The target is an SIS domain-containing protein from a Gammaproteobacteria bacterium.

Target sequence: MDLEYRATELFAAHVEAVTAAAALAPRLAQAAHRLTDTFLQGGKVLCAGGREGLGLARQFARQMLHCHERERLGLPALVLDPCVPAAGGDPAQHMIQQLAALGRAGDLLLLVEPSAEELARLRPLPAAARQREIPVLLLCDAAAETDPPGERDLLLPVPGDSPARVLEVQQLALHVLCDLIDTQLLGSH

Starting minibinder sequence: SRLEELVRERLSETALTEEEVEEAMAIEGLLEEAKDYAEENGKNEESALNYFVQYMHMGYYQSRR

This is the structural model for those sequences.
């Protein structure tokens, strides 16, 4: 077993996924416009993820509240908590209940999840957002099957040969969104 | 003022159009409120300018509502 070679293969898979993801730049610009407009119109971003994406959703919400790289006023973002209060509860339904109580017209749902299997389990959440006229920005695996996006929804299908590679690229995509939001709000550096 | 020139320049680089920048700069009281806020909260010149620009930008959108 050659662990050095195996490690090199994983870095190469990451580079391949990142290189392919550059094609998302037009969609990333569009997503940043939607997020910035949400904030400027007085809305907030509801951030969500499943088993693999929740950490990314939390970090994005934190970076809206506490900045990424340019010092500014905090922007309103909340994390939908999948942790049910009772045993046997359904995380997706718990997040839907929070969306129903906290979401308002003018808000946006950002859902990030690298696992296609986990995203399928979360399918009722973006459906509930659409029913409430809350647009959905979905960061998903490019190979995942998703419901057709609503008229105001935006899909960011991220390439990668595994959920781990997709997650790494999703983190980069979210950092790009932070930079582009800051550029639109504050002007070029 | 020098700070006002910097804010106008930076607002022209945001999502606002040139017309919207002129409208924002003309809102009575907003410029002074934004300046006061930036001076109270900025840790250095760059952060003060960021706060000033953001306050102007968001204040303009609030004024349209």
């Amino acid at each position: 077993m050659d662990l050095e070679y195996r490690a090199t293969e994983l870095f190469a898979a990451h580079v391949e996924a990142v290189t392919a993801a550059a094609a998302l730049a037009p969609r990333l610009a569009q997503a940043a416009h939607r997020l910035t407009d949400t904030f400027l119109q007085g809305g907030k971003v509801l951030c969500a993820g499943g088993r693999e994406g929740l950490g990314l959703a939390r970090q994005f919400a934190r970076q809206m509240l506490h900045c990424h790289e340019r010092e500014r006023l905090g922007l309103p973002a909340l994390v939908l908590d999948p942790c049910v209060p009772a045993a046997g509860g359904d995380p997706a339904q718990h997040m839907i209940q929070q969306l129903a109580a906290l979401g308002r017209a003018g808000d946006l749902l950002l859902l990030v999840e690298p696992s296609a299997e986990e995203l399928a389990r979360l399918r009722p959440l973006p459906a509930a957002a659409r029913q409430r006229e809350i647009p959905v920005l979905l960061l998903c695996d490019a190979a995942a099957e998703t419901d057709p996006p609503g008229e105001r929804d935006l899909l960011l299908p991220v390439p990668g040969d595994s959920p781990a590679r997709v997650l790494e690229v999703q983190q980069l995509a979210l950092h790009v969104l932070c930079d582009l939001i800051d550029t639109q709000l504050l002007g070029s550096h | 003022s020098r700070l006002e020139e910097l804010v106008r320049e930076r607002l022209s680089e945001t999502a606002l159009t040139e017309e919207e920048v002129e409208e924002a700069m003309a809102i009575e009281g907003l410029l002074e409120e934004a300046k006061d806020y930036a001076e109270e909260n900025g840790k250095n010149e760059e952060s003060a300018l960021n706060y000033f620009v953001q306050y102007m930008h968001m204040g303009y959108y609030q004024s349209r509502r």

All structures and binding changes described here are computational predictions, and none has been checked by experiment.

## Candidate 1: R64Y

With R64Y, in helix 4 of the binder, predicted binding is weaker than for the starting design. Neither arginine nor tyrosine makes a steady target contact here. Elsewhere, binder R65 loses its hydrogen bond to the backbone of target Q41, and binder T14 loses contact with target L185, so the effect may be indirect. The starting sequence remains the working design.

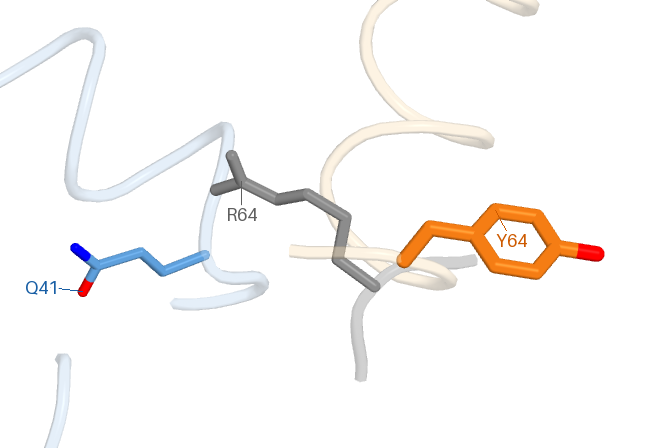
R64Y near target Q41, with the old side chain in gray, the new one in orange and target residues in blue. Each close-up shows one of several predicted models, with close polar atoms joined by dashes; the description keeps to bonds found in a majority of the models.

## Candidate 2: E13Q

E13Q, in helix 1, is predicted to be tolerated, with essentially no change in binding. The glutamate lies against target G187 and S188 and hydrogen-bonds to the S188 backbone, whereas glutamine keeps only the G187 contact. Neither the negative charge nor that bond seems essential. The mutation is not kept.

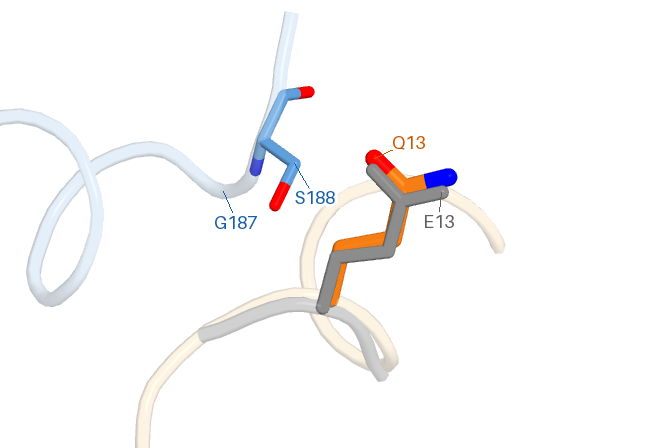
E13Q beside target G187 and S188.

## Candidate 3: N50R

N50R, in helix 4, is predicted to be severely damaging. The asparagine hydrogen-bonds to the backbone of target E71 and rests against target L186, linking two separate stretches of the target. With arginine, the complex cannot be modelled reliably. A long, charged side chain may be unable to reproduce the fit of the short amide, and N50 stays.

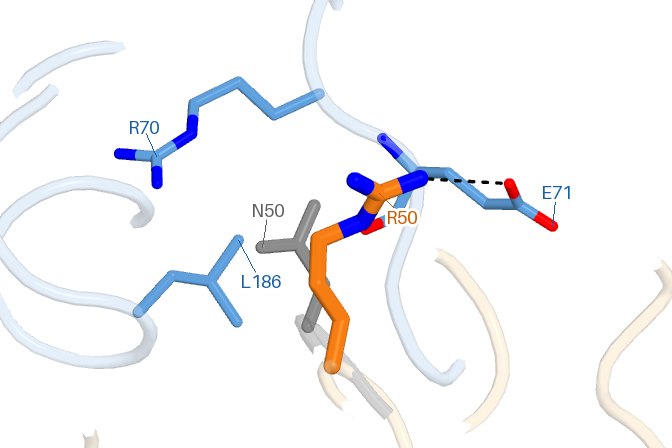
N50R with target R70, E71 and L186.

## Candidate 4: N50Y and Y61F

Together, N50Y and Y61F in helix 4 are expected to reduce affinity sharply. The first puts an aromatic ring in place of the amide that bonds to the target E71 backbone, and the second removes the hydroxyl from a ring touching target L40. No dependable binding arrangement emerges. Candidate 3 makes position 50 the likelier cause, but this pair does not separate the two mutations, and both are dropped.

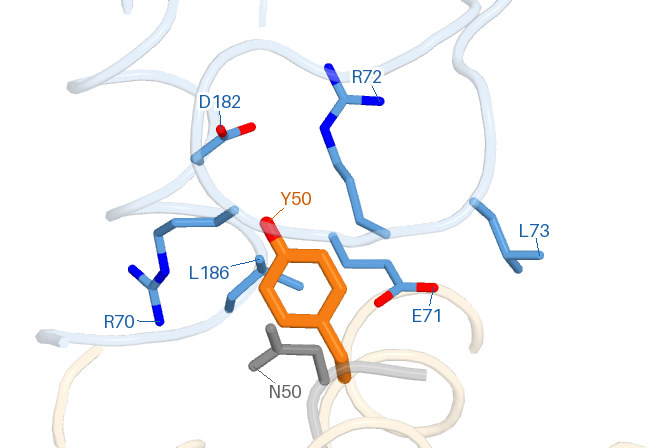
N50Y, overlaid on the earlier design's pose, among target R70, E71, R72, L73, D182 and L186.

## Candidate 5: E13R and S47V

The combination of E13R in helix 1 and S47V in helix 4 is predicted to boost binding. Arginine keeps the contact with target G187 and the hydrogen bond to the target S188 backbone. It adds a main-chain hydrogen bond with S188 and a bond to the backbone of target H189, while neighboring binder T14 gains contact with G187. Valine, like the serine before it, sits against target E71.

The arginine's reach may help secure the target's C-terminal tail, and valine offers more nonpolar surface to the carbon chain of E71. Either could contribute, and both enter the working design.

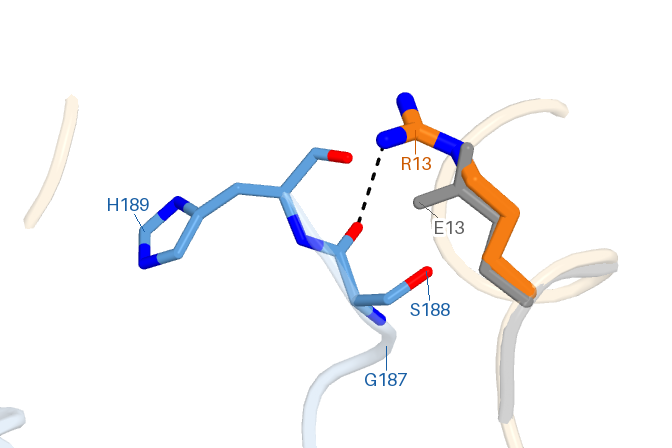
E13R alongside target G187, S188 and H189.

## Candidate 6: R10G and H57E

Predicted binding is much weaker with R10G in helix 1 and H57E in helix 4. Binder R10 hydrogen-bonds to the backbone of target L186, although it lies close to the like charge of target R70. Binder H57 touches target L40 and L185 and bonds to the L185 backbone. The double mutant cannot be placed on the target with any certainty. Glycine may loosen its helix, and glutamate brings a charge next to two leucines, but their effects cannot be told apart. Neither is retained.

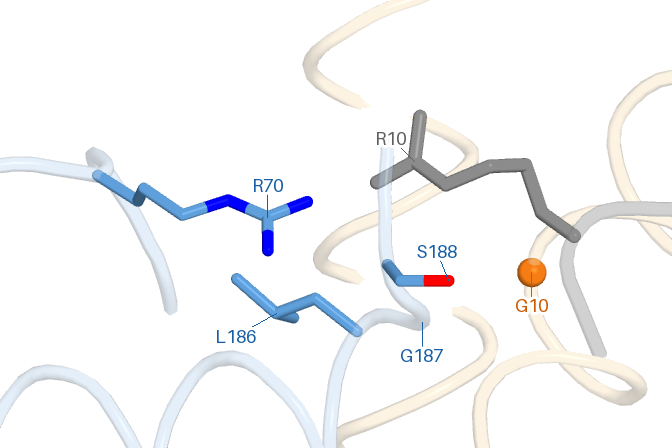
R10G, superimposed on the earlier design's pose, near target R70, L186, G187 and S188.

## Candidate 7: A15R

A15R, in the loop after helix 1, is expected to enhance affinity. Alanine contributes only a main-chain hydrogen bond with target Q184. Arginine preserves it and extends along target H33, T36 and Q184, forming a salt bridge with target D37 and hydrogen bonds to Q184 and to both the side chain and backbone of H33.

The gain plausibly comes from reaching a polar patch that alanine leaves unused: the arginine's carbon chain supplies packing, and its charged tip finds complementary partners. A15R joins the working design.

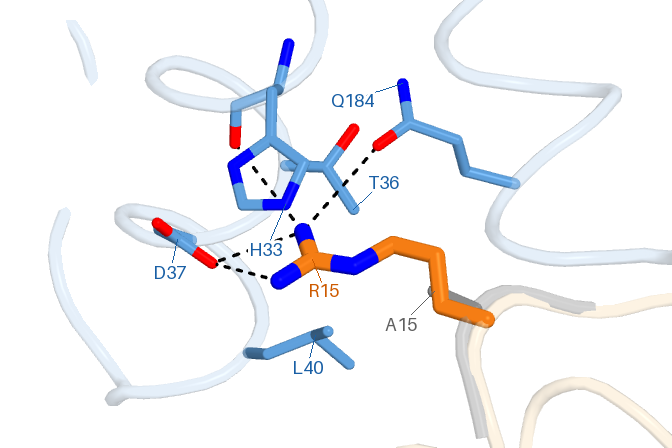
A15R with target H33, T36, D37, L40 and Q184.

## Candidate 8: Y61F

On its own, Y61F is predicted to diminish binding. Phenylalanine meets target L40 just as tyrosine does, and the missing hydroxyl had no identified hydrogen bond to the target, so the contacts do not explain the loss. The setback is smaller than in candidate 4, consistent with N50Y having added to the damage there. Y61 is kept.

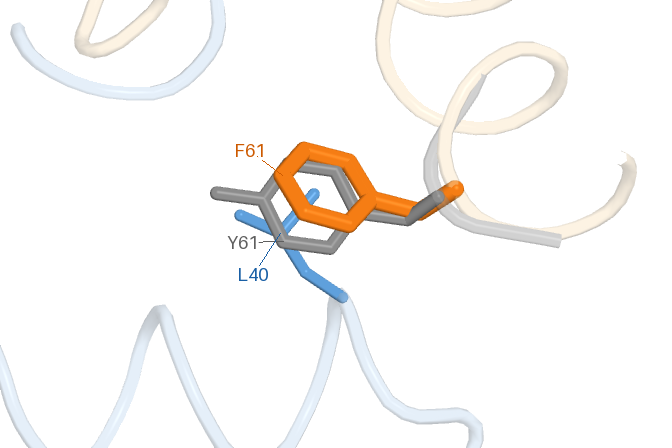
Y61F next to target L40.

## Candidate 9: M58Q

Predicted binding is about the same with M58Q, in helix 4. Methionine makes a hydrophobic contact with target L75, while the polar glutamine only grazes target F39, L40, L73 and L75. The methionine contact therefore seems to contribute little. The working design is unchanged.

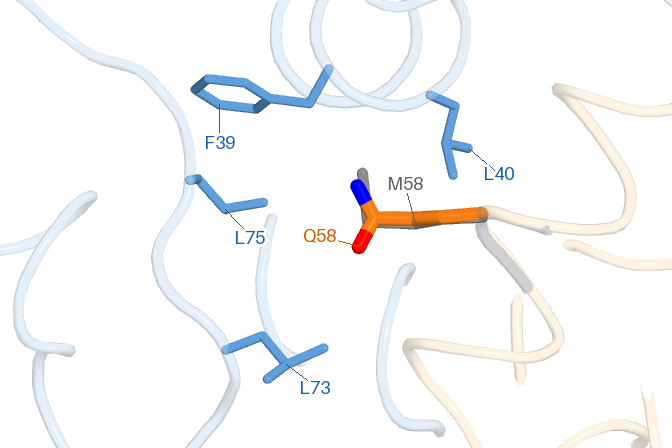
M58Q facing target F39, L40, L73 and L75.

## Candidate 10: R10F and N50W

Pairing R10F with N50W is predicted to be highly damaging. Aromatic rings replace the side chains that hydrogen-bond to the backbones of target L186 and E71, respectively, and modelling yields no trustworthy complex. Tryptophan may be too bulky for the asparagine's site, though R10F could share responsibility. Both mutations are discarded.

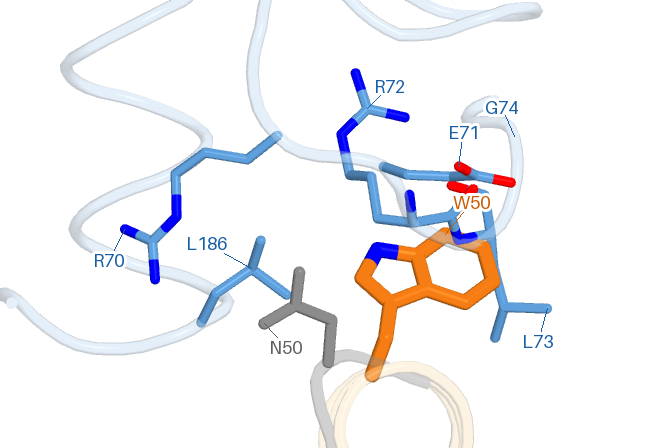
N50W, placed on the earlier design's pose, among target R70, E71, R72, L73, G74 and L186.

## Candidate 11: V47F and N50K

V47F with N50K is expected to reduce affinity greatly. The positions lie one turn apart on helix 4, and both original residues meet target E71. Lysine might seem a natural partner for that glutamate, but N50 bonds to its backbone, where geometry probably matters more than charge. Phenylalanine adds bulk close by. The binder's placement becomes too uncertain to assign new contacts, and the pair is set aside.

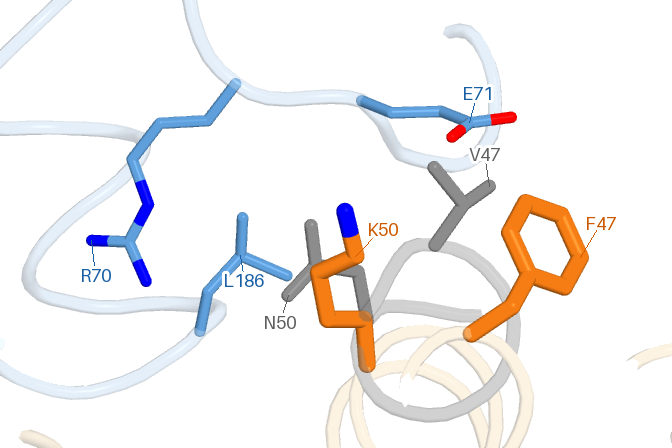
N50K and V47F near target R70, E71 and L186.

## Candidate 12: Y61L

For Y61L, predicted binding is weaker. Leucine still contacts target L40, and binder R65 gains contact with target Q41 and a hydrogen bond to the L40 backbone. However, binder T14 and M58 lose touch with target G187 and L75, respectively. These mixed changes give no clear cause, but the phenylalanine and leucine results both suggest that hydrophobic contact with L40 is not all that tyrosine provides. It stays in place.

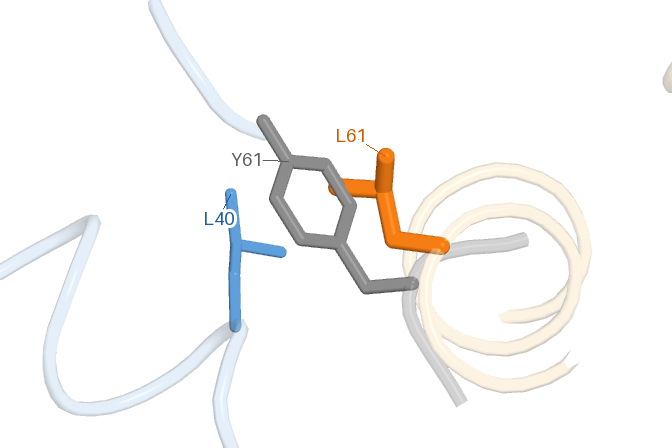
Y61L beside target L40.

## Candidate 13: M58F

M58F is predicted to be tolerated, without a clear gain or loss. The ring extends the methionine's contact with target L75 to include target F39, L40 and L185, while binder Q54 loses contact with target L186. An aromatic group suits this hydrophobic patch chemically, yet the wider coverage brings no net benefit. As with glutamine, the position appears permissive, and M58 remains.

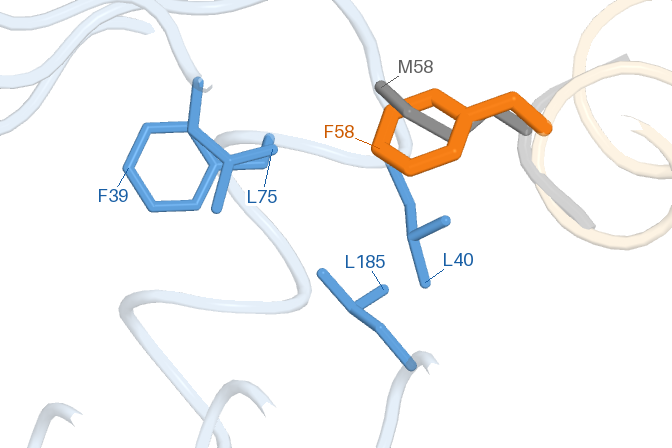
M58F with target F39, L40, L75 and L185.

## Candidate 14: Q54D

Q54D, in helix 4, is predicted to diminish binding substantially. Glutamine lies against target R72, L73 and L186 and hydrogen-bonds to the L73 backbone. The shorter aspartate keeps that bond and both leucine contacts but no longer reaches R72. Binder K43 also loses its packing against target E71, and binder M58 shifts from target L75 to L40.

A likely cost is that of stripping water from a carboxylate between leucines, which a neutral amide largely avoids. Q54 is retained.

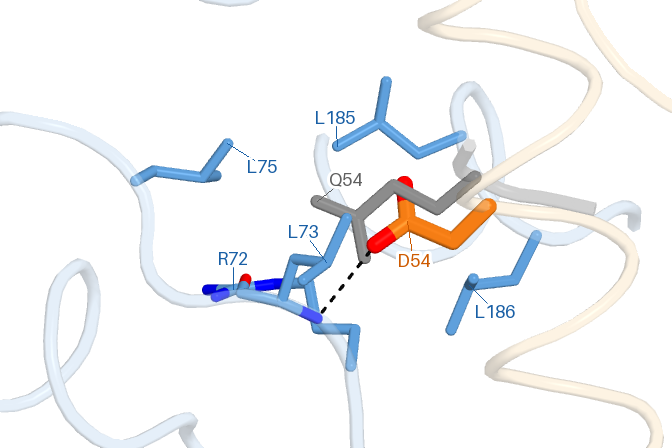
Q54D among target R72, L73, L75, L185 and L186.

## Candidate 15: V47A and N50A

Predicted binding is far weaker when V47A and N50A are combined. A47 still touches target E71, but A50 lacks the hydrogen bond to its backbone and only brushes E71 and target L186. Binder Y51 gains packing and a hydrogen bond with E71, while binder T14 loses contact with target G187 and binder R15 loses its main-chain bond with target Q184.

Although V47A may contribute, smaller and larger replacements at position 50 have now both accompanied large losses, suggesting a need for asparagine's particular shape and bonding. Neither alanine is adopted.

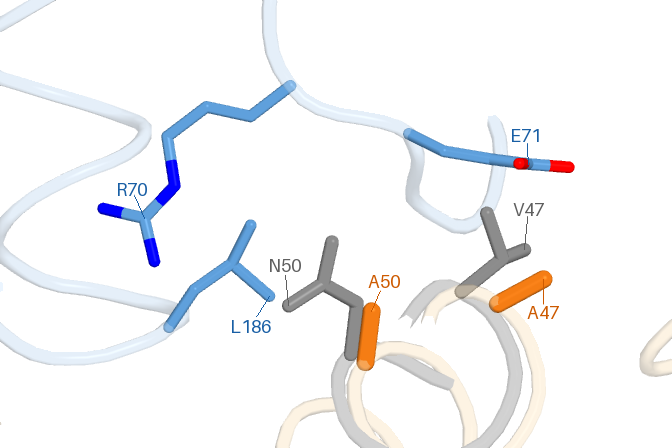
N50A and V47A with target R70, E71 and L186.

## Candidate 16: A24V and H57I

A24V in helix 2, together with H57I, is predicted to be advantageous. Position 24 has no steady target contact before or after. Isoleucine keeps the histidine's contact with target L185 but gives up the bond to its backbone and the contact with target L40. Binder R15 now touches L40 and loses its bond to the target H33 backbone, while binder Q54 and M58 lose contact with target L186 and L75, respectively.

The contacts alone do not account for the gain. A nonpolar side chain may suit L185 better, or valine may improve the binder's internal packing. Both mutations pass into the working design.

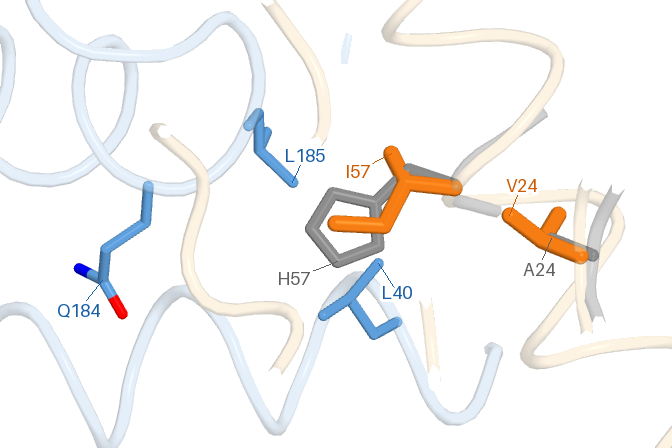
H57I and A24V, shown with target L40, Q184 and L185.

## Candidate 17: R13K and Y61R

R13K combined with Y61R is expected to reduce affinity. Lysine preserves the positive charge, the contact with target G187 and the main-chain bond with target S188, but loses arginine's additional bond to the S188 backbone. R61 keeps contact with target L40, hydrogen-bonds to its backbone and reaches target Q41. The cost could lie in the lost bond at position 13, in replacing tyrosine again, or in both. The pair is not carried forward.

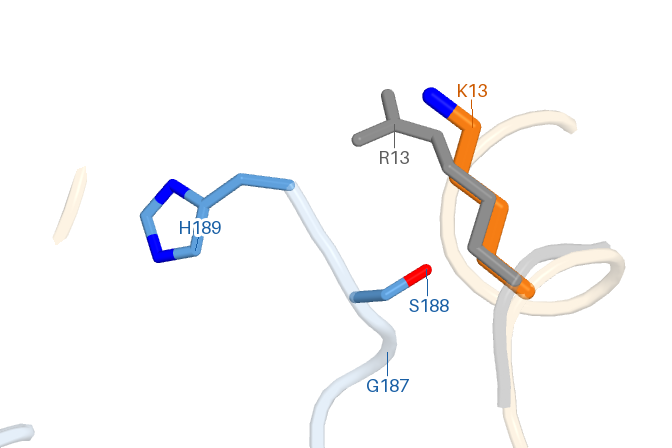
R13K beside target G187, S188 and H189.

## Candidate 18: R10E and Y37L

R10E, with Y37L in helix 3, leaves predicted binding essentially unchanged. Glutamate turns the like-charge encounter with target R70 into a salt bridge and touches target G187, but gives up the bond to the target L186 backbone. Leucine maintains the tyrosine's contact with target L73. Elsewhere, binder Q54 regains L186 and binder T14 loses G187. Gains and losses may cancel, and the working design stands.

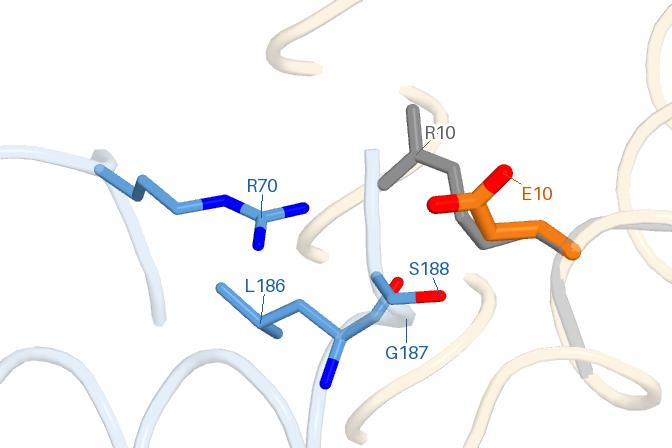
R10E with target R70, L186, G187 and S188.

## The final design

Candidate 16 is the best overall. It carries E13R, A15R, A24V, S47V and H57I, its interface is modelled with confidence, and its predicted binding is much stronger than that of the starting design.

Final sequence: SRLEELVRERLSRTRLTEEEVEEVMAIEGLLEEAKDYAEENGKNEEVALNYFVQYMIMGYYQSRR

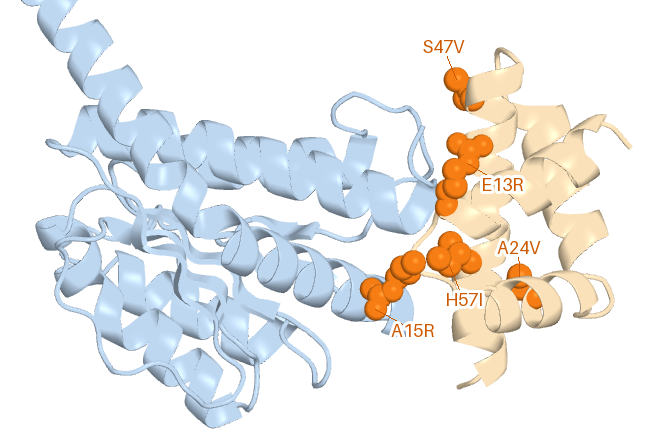
The final complex, with the target in pale blue, the binder in pale orange and side chains that differ from the start as orange spheres.

## What this target wants from a binder

The predictions favor a helix bridging the target's E71–L73 loop and its L185–L186 patch, with neutral amides at binder positions 50 and 54. N50 and Q54 hydrogen-bond to the loop's backbone, while binder Y51 lies against target R72 and L73 and binder V53 against L186. Replacing N50, or putting aspartate at 54, is strongly disfavored.

Arginine at binder position 15 has the clearest support as a single improvement, engaging target D37, H33 and Q184. Arginine at 13 along the target's tail, valine at 47 against target E71, isoleucine at 57 against target L185 and valine at 24 away from the interface are also favored, though only as members of pairs.

Tyrosine is preferred at binder position 61, beside target L40, and arginine over tyrosine at 64, despite its lack of steady contact. Position 58 accepts polar or aromatic side chains, and R10E with Y37L is tolerated. The predictions argue against the pairs that put glycine or phenylalanine at position 10, and against assuming that an extra contact or salt bridge is enough to strengthen binding.